# Swaps in a minibinder against an ArnR1-like winged helix-turn-helix protein

The target is an ArnR1-like winged helix-turn-helix domain-containing protein from Thermoprotei, possibly just one domain of it. The binder is a 72-residue minibinder. All structures and binding outcomes here are computed predictions, and none has been measured.

Target sequence: MAAPGKSKELKIITRPAITIADIINDVRKIALLQTIKSFGEITEKALIYLVKNIQDKDVNLGYRFFEIAGSLSSKELKEDIIALLYLGLLETNPRNKKLRVTSEGLEFLENHANKLGENAEKIPQLVEELRSKIIPIDAEQELSFKLLRISRRRRRR

Starting design: MSRRERREVRRFIRFLHRLSYFFGGTIEIRVDPPDDDGNLVFNVKVESEYEDDYGTYQFIHYLRALGIRVEE

Here is the predicted structure of the unmutated complex.
């Protein structure tokens, strides 16, 4: 018998939805992957703020942002993260929920980062300029997740 | 199942775990035989790490956004 209210049973029926070939000229996804590579392992919230701040410095990556209840969000950014997870170019660390570029993602960038033009150099440069601003946001979200898991373990005891 | 099909199943299972983690959940997966059209079929039980099920709805929503059929 399924646990009430917390679990859901699904049937998932699939063929491959997108392929690597579909994104080899997708400059927006290539730039996002480069941004994550340049920062390193990163929480979703910190990534949202990092990309927003890069765009505020006149490097247009193609994302639109809106604010809900004081928090920044982007539909296109979340869709791209999920596509890159599907393709195996990104992964989620199960311990802290941070995103990182996989070895397949690094190889993809070696082959396609030239398609970024001048942004191939600008993105790493801006990531380093913004790092000190982004690190506190990243640490706060990581701590929030760790505290949630500690609370749940104590209740389960 | 062929070797290629087994590799595709393993890749998709890994993706489902990664996506679940991203939305604050965990999953248990049972793979069924392909359907009559040859599609891969996965029976998935999703549990949320949060008290609400918002993350589960996000998981379903974004699978569908990729063009993946999800039956509740």
């Amino acid at each position: 018998m399924a646990a009430p209210g917390k679990s859901k049973e699904l049937k998932i029926i699939t063929r491959p939805a997108i392929t690597i070939a579909d994104i080899i000229n997708d400059v927006r996804k290539i730039a996002l992957l480069q941004t994550i590579k340049s920062f390193g392992e990163i929480t979703e919230k910190a990534l949202i703020y990092l990309v927003k701040n890069i765009q505020d410095k006149d490097v247009n990556l193609g994302y639109r942002f809106f604010e809900i209840a004081g928090s920044l969000s982007s539909k296109e950014l979340k869709e791209d993260i999920i596509a890159l997870l599907y393709l195996g170019l990104l992964e989620t660390n199960p311990r802290n929920k941070k995103l990182r570029v996989t070895s397949e993602g690094l190889e993809f960038l070696e082959n396609h980062a030239n398609k970024l033009g001048e942004n191939a150099e600008k993105i790493p440069q801006l990531v380093e300029e913004l790092r000190s601003k982004i690190i506190p946001i990243d640490a706060e979200q990581e701590l929030s997740f760790k505290l949630l898991r500690i609370s749940r373990r104590r209740r389960r005891r | 199942m062929s070797r290629r099909e087994r590799r595709e199943v393993r890749r998709f299972i890994r993706f489902l775990h990664r996506l679940s983690y991203f939305f604050g959940g965990t999953i248990e997966i049972r793979v069924d035989p392909p359907d009559d059209d040859g599609n891969l079929v996965f029976n998935v039980k999703v549990e949320s790490e949060y008290e609400d099920d918002y993350g589960t709805y996000q998981f379903i929503h974004y699978l569908r956004a990729l063009g993946i059929r999800v039956e509740e």

The starting design pairs two of its strands with the target strand that runs from S7 to T14. In binder strand 2, L40, F42, V44, V46 and S48 form backbone hydrogen bonds with target T14, I12, L10, K8 and K6, respectively. In strand 3, R69 and E71 do the same with target I13 and K11.

Binder helix 1 lays F12, F15, L19, F22 and F23 across a largely hydrophobic surface that includes target I81, I82, L85 and Y86. Helix 2 covers target K8, L10 and I12 and reaches target K78. The binder loop from E49 to E51 meets the target's C-terminal region.

Each step is made on the reference, meaning the best design so far, and is compared with it. Swaps are always in the binder, and target residues are identified as such.

## Step 1: V46->Q

If you make V46->Q in this binder, predicted binding goes down. V46, in strand 2, has a backbone hydrogen bond to target K8 and rests its side chain against target L10. Glutamine keeps the bond but loses the L10 contact, probably because a polar amide is a poor partner for leucine. A new contact between F59 and target I12 does not make up the difference, and V46 stays.

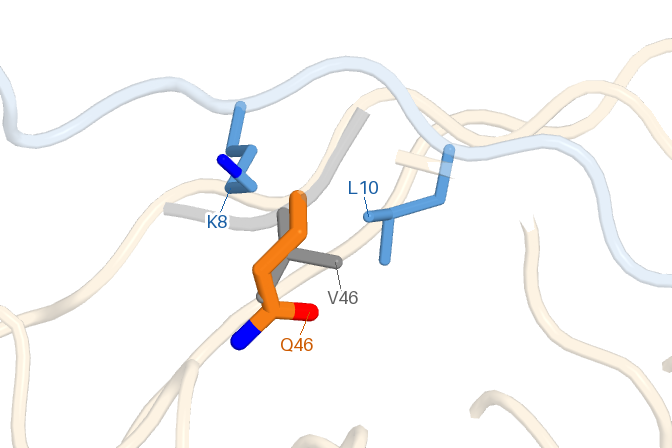
V46->Q beside target K8 and L10, with the old side chain in gray, the new one in orange and target residues in blue. These views use one predicted model apiece and draw its polar contacts as dashes; the text goes by what most predictions agree on, which may be fewer bonds.

## Step 2: R11->Y

For R11->Y, the computed binding call is weakened relative to the reference. R11, in helix 1, only grazes target Y86 and L87, and tyrosine finds no lasting contact at all. The swap removes a positive charge, but these sparse contacts do not explain the result. R11 is kept.

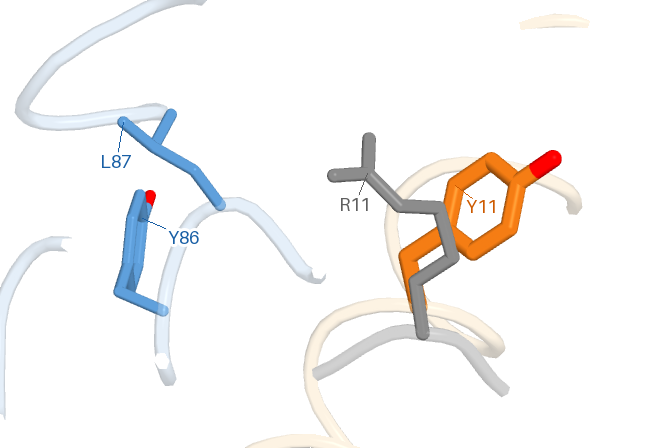
R11->Y with target Y86 and L87.

## Step 3: F12->H/E51->D/R69->E

The predicted effect of F12->H/E51->D/R69->E on binding is favorable. In helix 1, F12 lies against target I12, T14 and Y86; histidine stays on T14, leaves I12 and hydrogen-bonds to Y86. In the loop, D51 preserves the salt bridge that E51 makes with target R155. In strand 3, E69 keeps the backbone bond and packing with target I13 and adds a salt bridge to target R15, while E71 loses its contact with that isoleucine.

An acid plausibly suits the neighborhood of target R15 better than another arginine, and the new hydrogen bond may also help, but no single swap can take the credit. All three carry forward in the new reference.

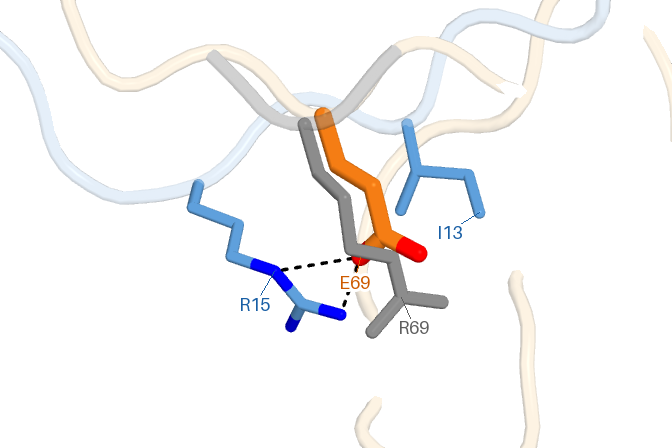
R69->E with target I13 and R15.

## Step 4: D53->A

Think of D53->A as a downgrade to predicted binding. Neither residue holds a steady contact with the target from this loop position. Nearby, Y50 loses the hydrogen bond it makes to target K97 in the reference, although Y62 and L66 gain contacts with target E79 and A83. The aspartate may help indirectly by shaping the loop, and it stays.

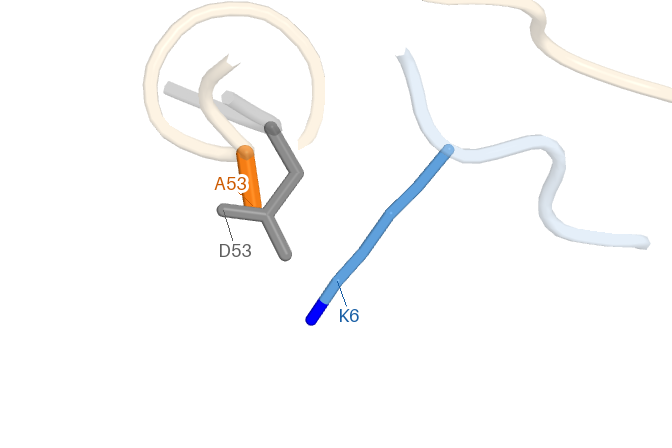
D53->A with target K6.

## Step 5: Y21->N

For the Y21->N variant, the modelled strength of binding shrinks. The Y21 ring, in helix 1, lies on target T92 and P94. Asparagine gives up both contacts and makes a backbone hydrogen bond with target K97. Among other shifts, R18 loses its backbone bond with target T92. A small amide probably cannot replace the broad surface that a ring offers to proline. The swap is dropped.

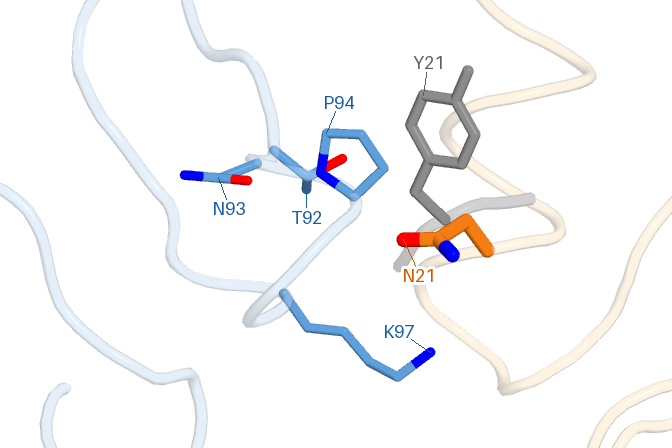
Y21->N with target T92, N93, P94 and K97.

## Step 6: Y21->M/L40->Y/I68->D

Y21->M/L40->Y/I68->D is predicted to bind far more loosely than the reference. M21 still reaches target P94 but no longer T92. Y40, in strand 2, keeps the backbone pairing with target T14 and lays its ring on target T14 and P16. Loop residue I68 leans on target Y86, whereas D68 contacts target I12 and T14 and hydrogen-bonds to the latter.

Placing a charge beside hydrophobic residues could be costly, as could losing the ring at 21, though the effects cannot be separated. None of the swaps is kept.

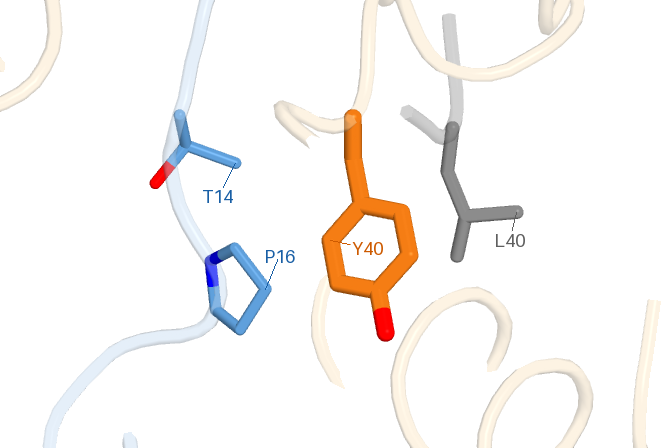
L40->Y with target T14 and P16.

## Step 7: S48->Q/Q58->E/F59->I

If you make S48->Q/Q58->E/F59->I, predicted binding falls sharply. Two positions that only brush the target gain polar contacts: Q48 pairs its backbone with target K6, and E58 forms a salt bridge with target K78. In helix 2, however, I59 loses the contact that F59 has with target L10. The loop also loosens, with E49 leaving target F145 and R149, and Y50 leaving target K97. The losses seem to outweigh the gains, and the reference stands.

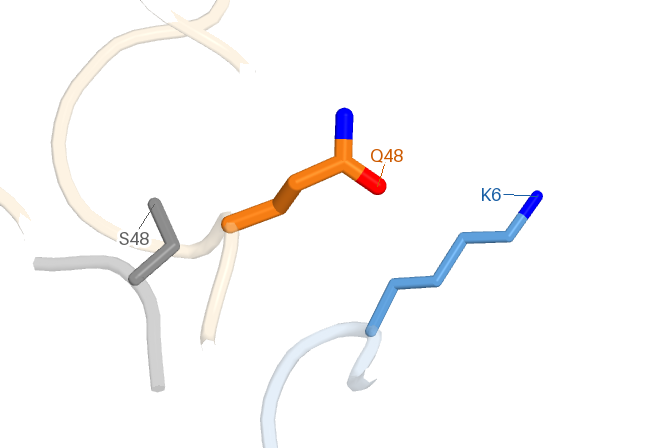
S48->Q with target K6.

## Step 8: F15->I

The computed call on F15->I is greatly weakened binding. F15, in helix 1, spans target L85 and Y86, while isoleucine reaches only Y86. More distant contacts shift too, including the loss of the bond from Y50 to target K97. The shorter, branched side chain probably cannot cover this hydrophobic patch as a flat ring does. F15 stays.

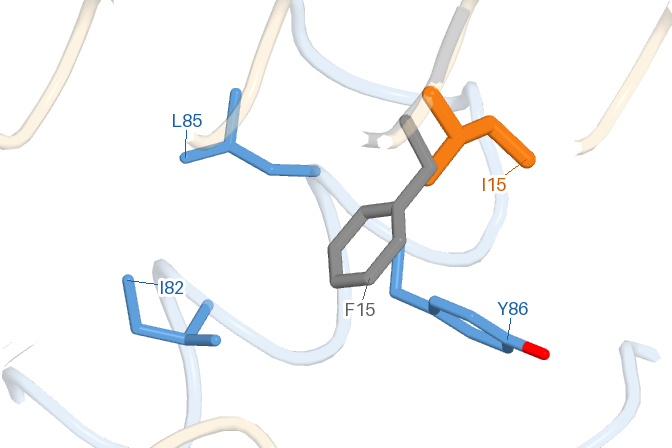
F15->I with target I82, L85 and Y86.

## Step 9: Y21->H/Y62->H/E69->R

Y21->H/Y62->H/E69->R has an unfavorable predicted effect on binding. Both histidines keep the partners of the tyrosines they replace: target T92 and P94 for position 21, and target K78 and I82 for position 62. R69 holds on to target I13 but loses the salt bridge with target R15. This fits a preference for an acid at 69 without proving it, since two rings also shrink and F22 slips off target I82. The reference is unchanged.

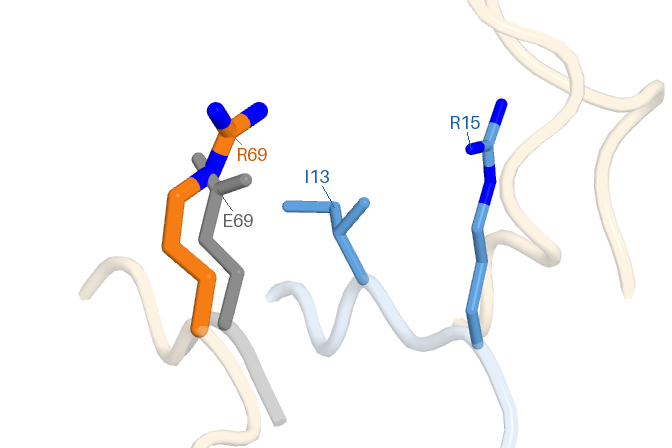
E69->R with target I13 and R15.

## Step 10: V44->W

Think of V44->W as a large downgrade to modelled binding. V44, in strand 2, pairs its backbone with target L10 and touches target I12. Tryptophan keeps both interactions and adds side-chain contact with target L10. Over in helix 1, though, F22 loses target I81 and L85, and R18 loses its bond with target T92. The bulky indole may crowd the interface and displace the helix. V44 is retained.

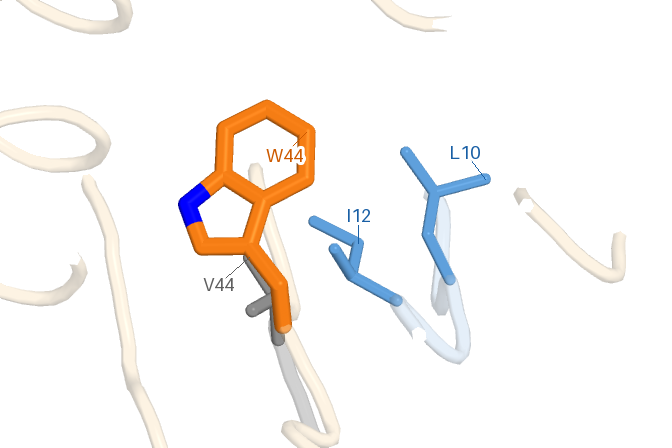
V44->W with target L10 and I12.

## Step 11: L40->A

For the L40->A variant, predicted binding persists at about the same strength. Leucine and alanine make the same backbone hydrogen bonds with target T14, and no other contact changes. This position appears to work mainly through its backbone. The reference keeps L40.

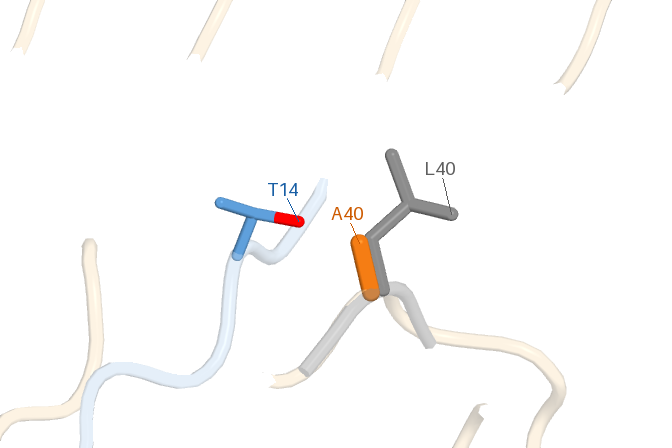
L40->A with target T14.

## Step 12: Y50->F

Y50->F is expected to bind much more loosely than the reference. Y50, in the loop, rests on target L148 and hydrogen-bonds to target K97. Phenylalanine keeps target L148 and adds target R152, but it has no hydroxyl and the bond disappears. Helix 1 also rearranges: Y21 moves from target T92 toward K97, and F22 loses target I81 and L85. The hydroxyl may help seat the binder as a whole. Y50 stays.

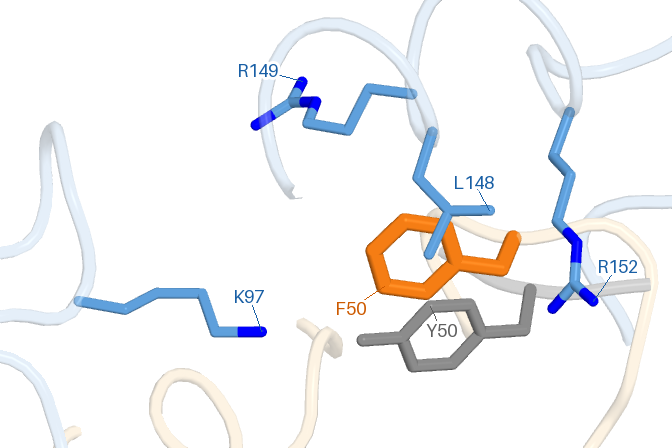
Y50->F with target K97, L148, R149 and R152.

## Step 13: L16->I/R18->Y/D51->E

If you make L16->I/R18->Y/D51->E, computed binding drops steeply. L16, in helix 1, sits against target I12, which I16 only skims. Y18 contacts target L85 and T92, but gives up the arginine's salt bridge with target E91 and its backbone bond with target T92. E51 loses the salt bridge to target R155 and just brushes target K6. Y21 also comes off target T92 and P94.

Glutamate at 51 does reach target R155 in the starting design, so the helix swaps may be shifting the fit, though none is tested alone. All three are discarded.

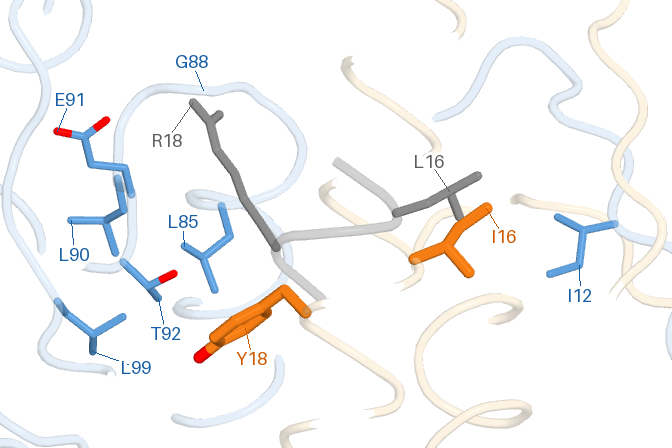
R18->Y and L16->I with target I12, L85, E91, T92 and nearby residues.

## Step 14: Y62->E

For Y62->E, the computed binding call is improved relative to the reference. Y62, in helix 2, lies against target K78 and I82, and glutamate keeps only the I82 contact. A negative charge near target K78 could be helpful, but no salt bridge appears, so the contacts leave the gain unexplained. E62 carries forward in the new reference.

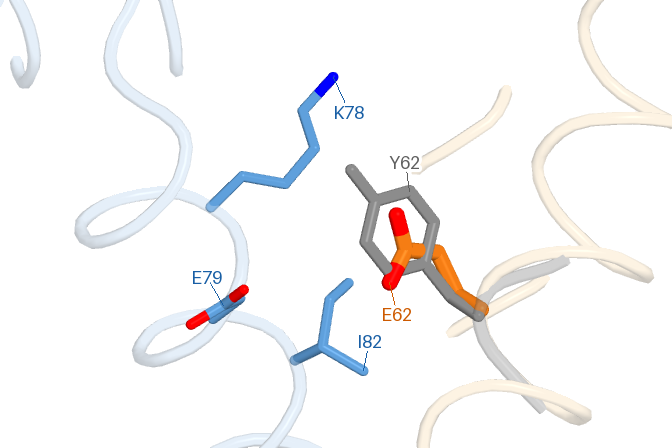
Y62->E with target K78, E79 and I82.

## Step 15: L40->A

On the reference that now carries E62, the predicted effect of L40->A on binding is essentially null. Alanine keeps the backbone pairing with target T14 and shows a further backbone hydrogen bond to the same residue. As in step 11, the leucine side chain seems dispensable. With no clear gain, L40 remains.

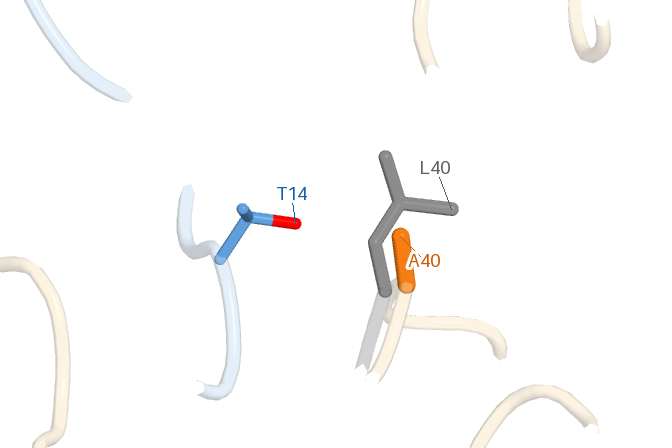
L40->A beside target T14.

## Step 16: Y21->N

Think of Y21->N, made on the current reference, as a downgrade to expected binding. Where tyrosine lies on target T92 and P94, asparagine makes only glancing contact with them and with target K97. Elsewhere, F59 gains target I12 and nothing is lost. That strengthens the inference from step 5 that the ring's own packing matters. Y21 is kept.

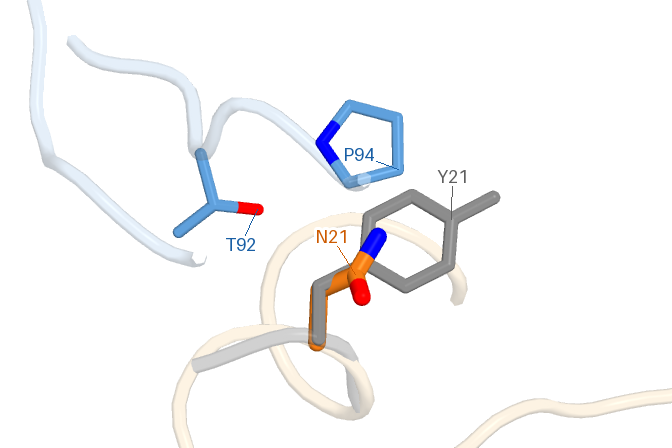
Y21->N with target T92 and P94.

## Step 17: N39->R/K45->H/D53->A

For the N39->R/K45->H/D53->A variant, predicted binding strength shrinks. R39, in the loop before strand 2, keeps the contact with target I13 but brings a positive charge close to target R15. H45 stays against target E9 and adds a hydrogen bond to it. A53 grazes target K6, where D53 has no steady partner. Charge repulsion is a plausible cost, but D53->A is already unfavorable alone in step 4, so the cause is uncertain. The reference stands.

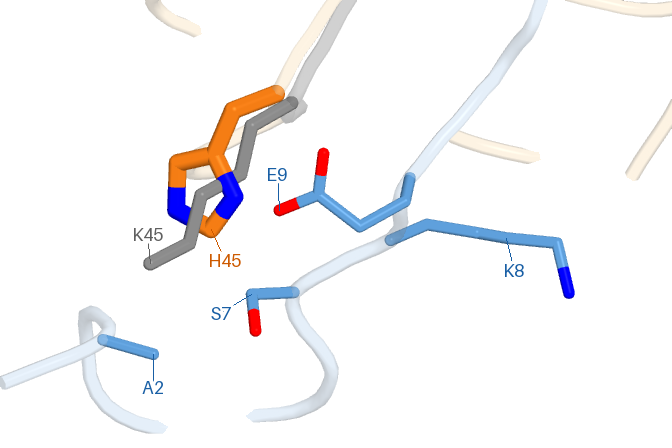
K45->H with target A2, S7, K8 and E9.

## Step 18: I68->T

I68->T is flagged as far looser than the reference in predicted binding. I68 lightly touches target I12, I13, T14 and Y86. Threonine settles against target T14 and hydrogen-bonds to it, but helix 1 suffers. R11 loses a hydrogen bond to target Y86, L16 leaves target I12, and R18 loses its salt bridge with target E91. Isoleucine may provide hydrophobic support for that helix, which would also fit the result with D68 in step 6. I68 stays.

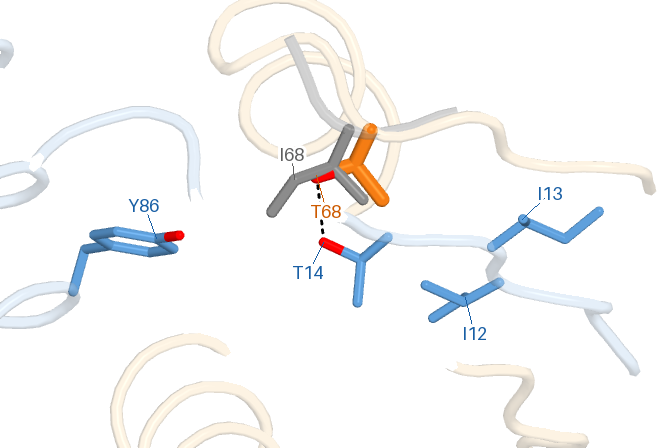
I68->T with target I12, I13, T14 and Y86.

## The final design

The best design overall is the reference set in step 14, which carries F12->H/E51->D/Y62->E/R69->E. It is predicted to bind far better than the starting design, and its interface is modelled with confidence.

Final sequence: MSRRERREVRRHIRFLHRLSYFFGGTIEIRVDPPDDDGNLVFNVKVESEYDDDYGTYQFIHELRALGIEVEE

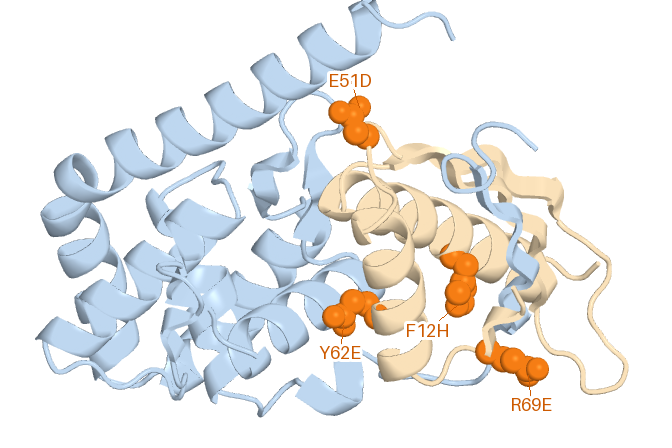
The whole final complex, with the target in pale blue, the binder in pale orange and the side chains that differ from the start as orange spheres.

## What this target wants from a binder

The predictions favor a binder that pairs strands with the target from K6 to T14 and covers target L10 and I12 with hydrophobic side chains of suitable size. Valine does better than tryptophan at 44 and better than glutamine at 46. Position 40 accepts either leucine or alanine.

In helix 1, they favor aromatic rings: F15 over target L85 and Y86, and Y21 on target T92 and P94. F22 is never swapped, but its hydrophobic contacts erode in several poorer variants, as do the polar contacts of R18 with target E91 and T92. In the loops, the predictions prefer tyrosine at 50, with its bond to target K97, along with D53 and a hydrophobic I68, even though those two make little direct contact.

Acidic side chains appear to suit the target's basic surroundings, with D51 at target R155, E69 at target R15 and E62 near target K78. Only E62 is tested alone; D51 and E69 arrive together with H12, which bonds to target Y86.

The predictions argue against extra bulk at 44, polar replacements at 46 and 68, removing the rings at 15 and 21 and, more tentatively, positive charge beside target R15. A new local hydrogen bond or salt bridge does not rescue variants that also lose contacts along helix 1 or in the Y50 loop.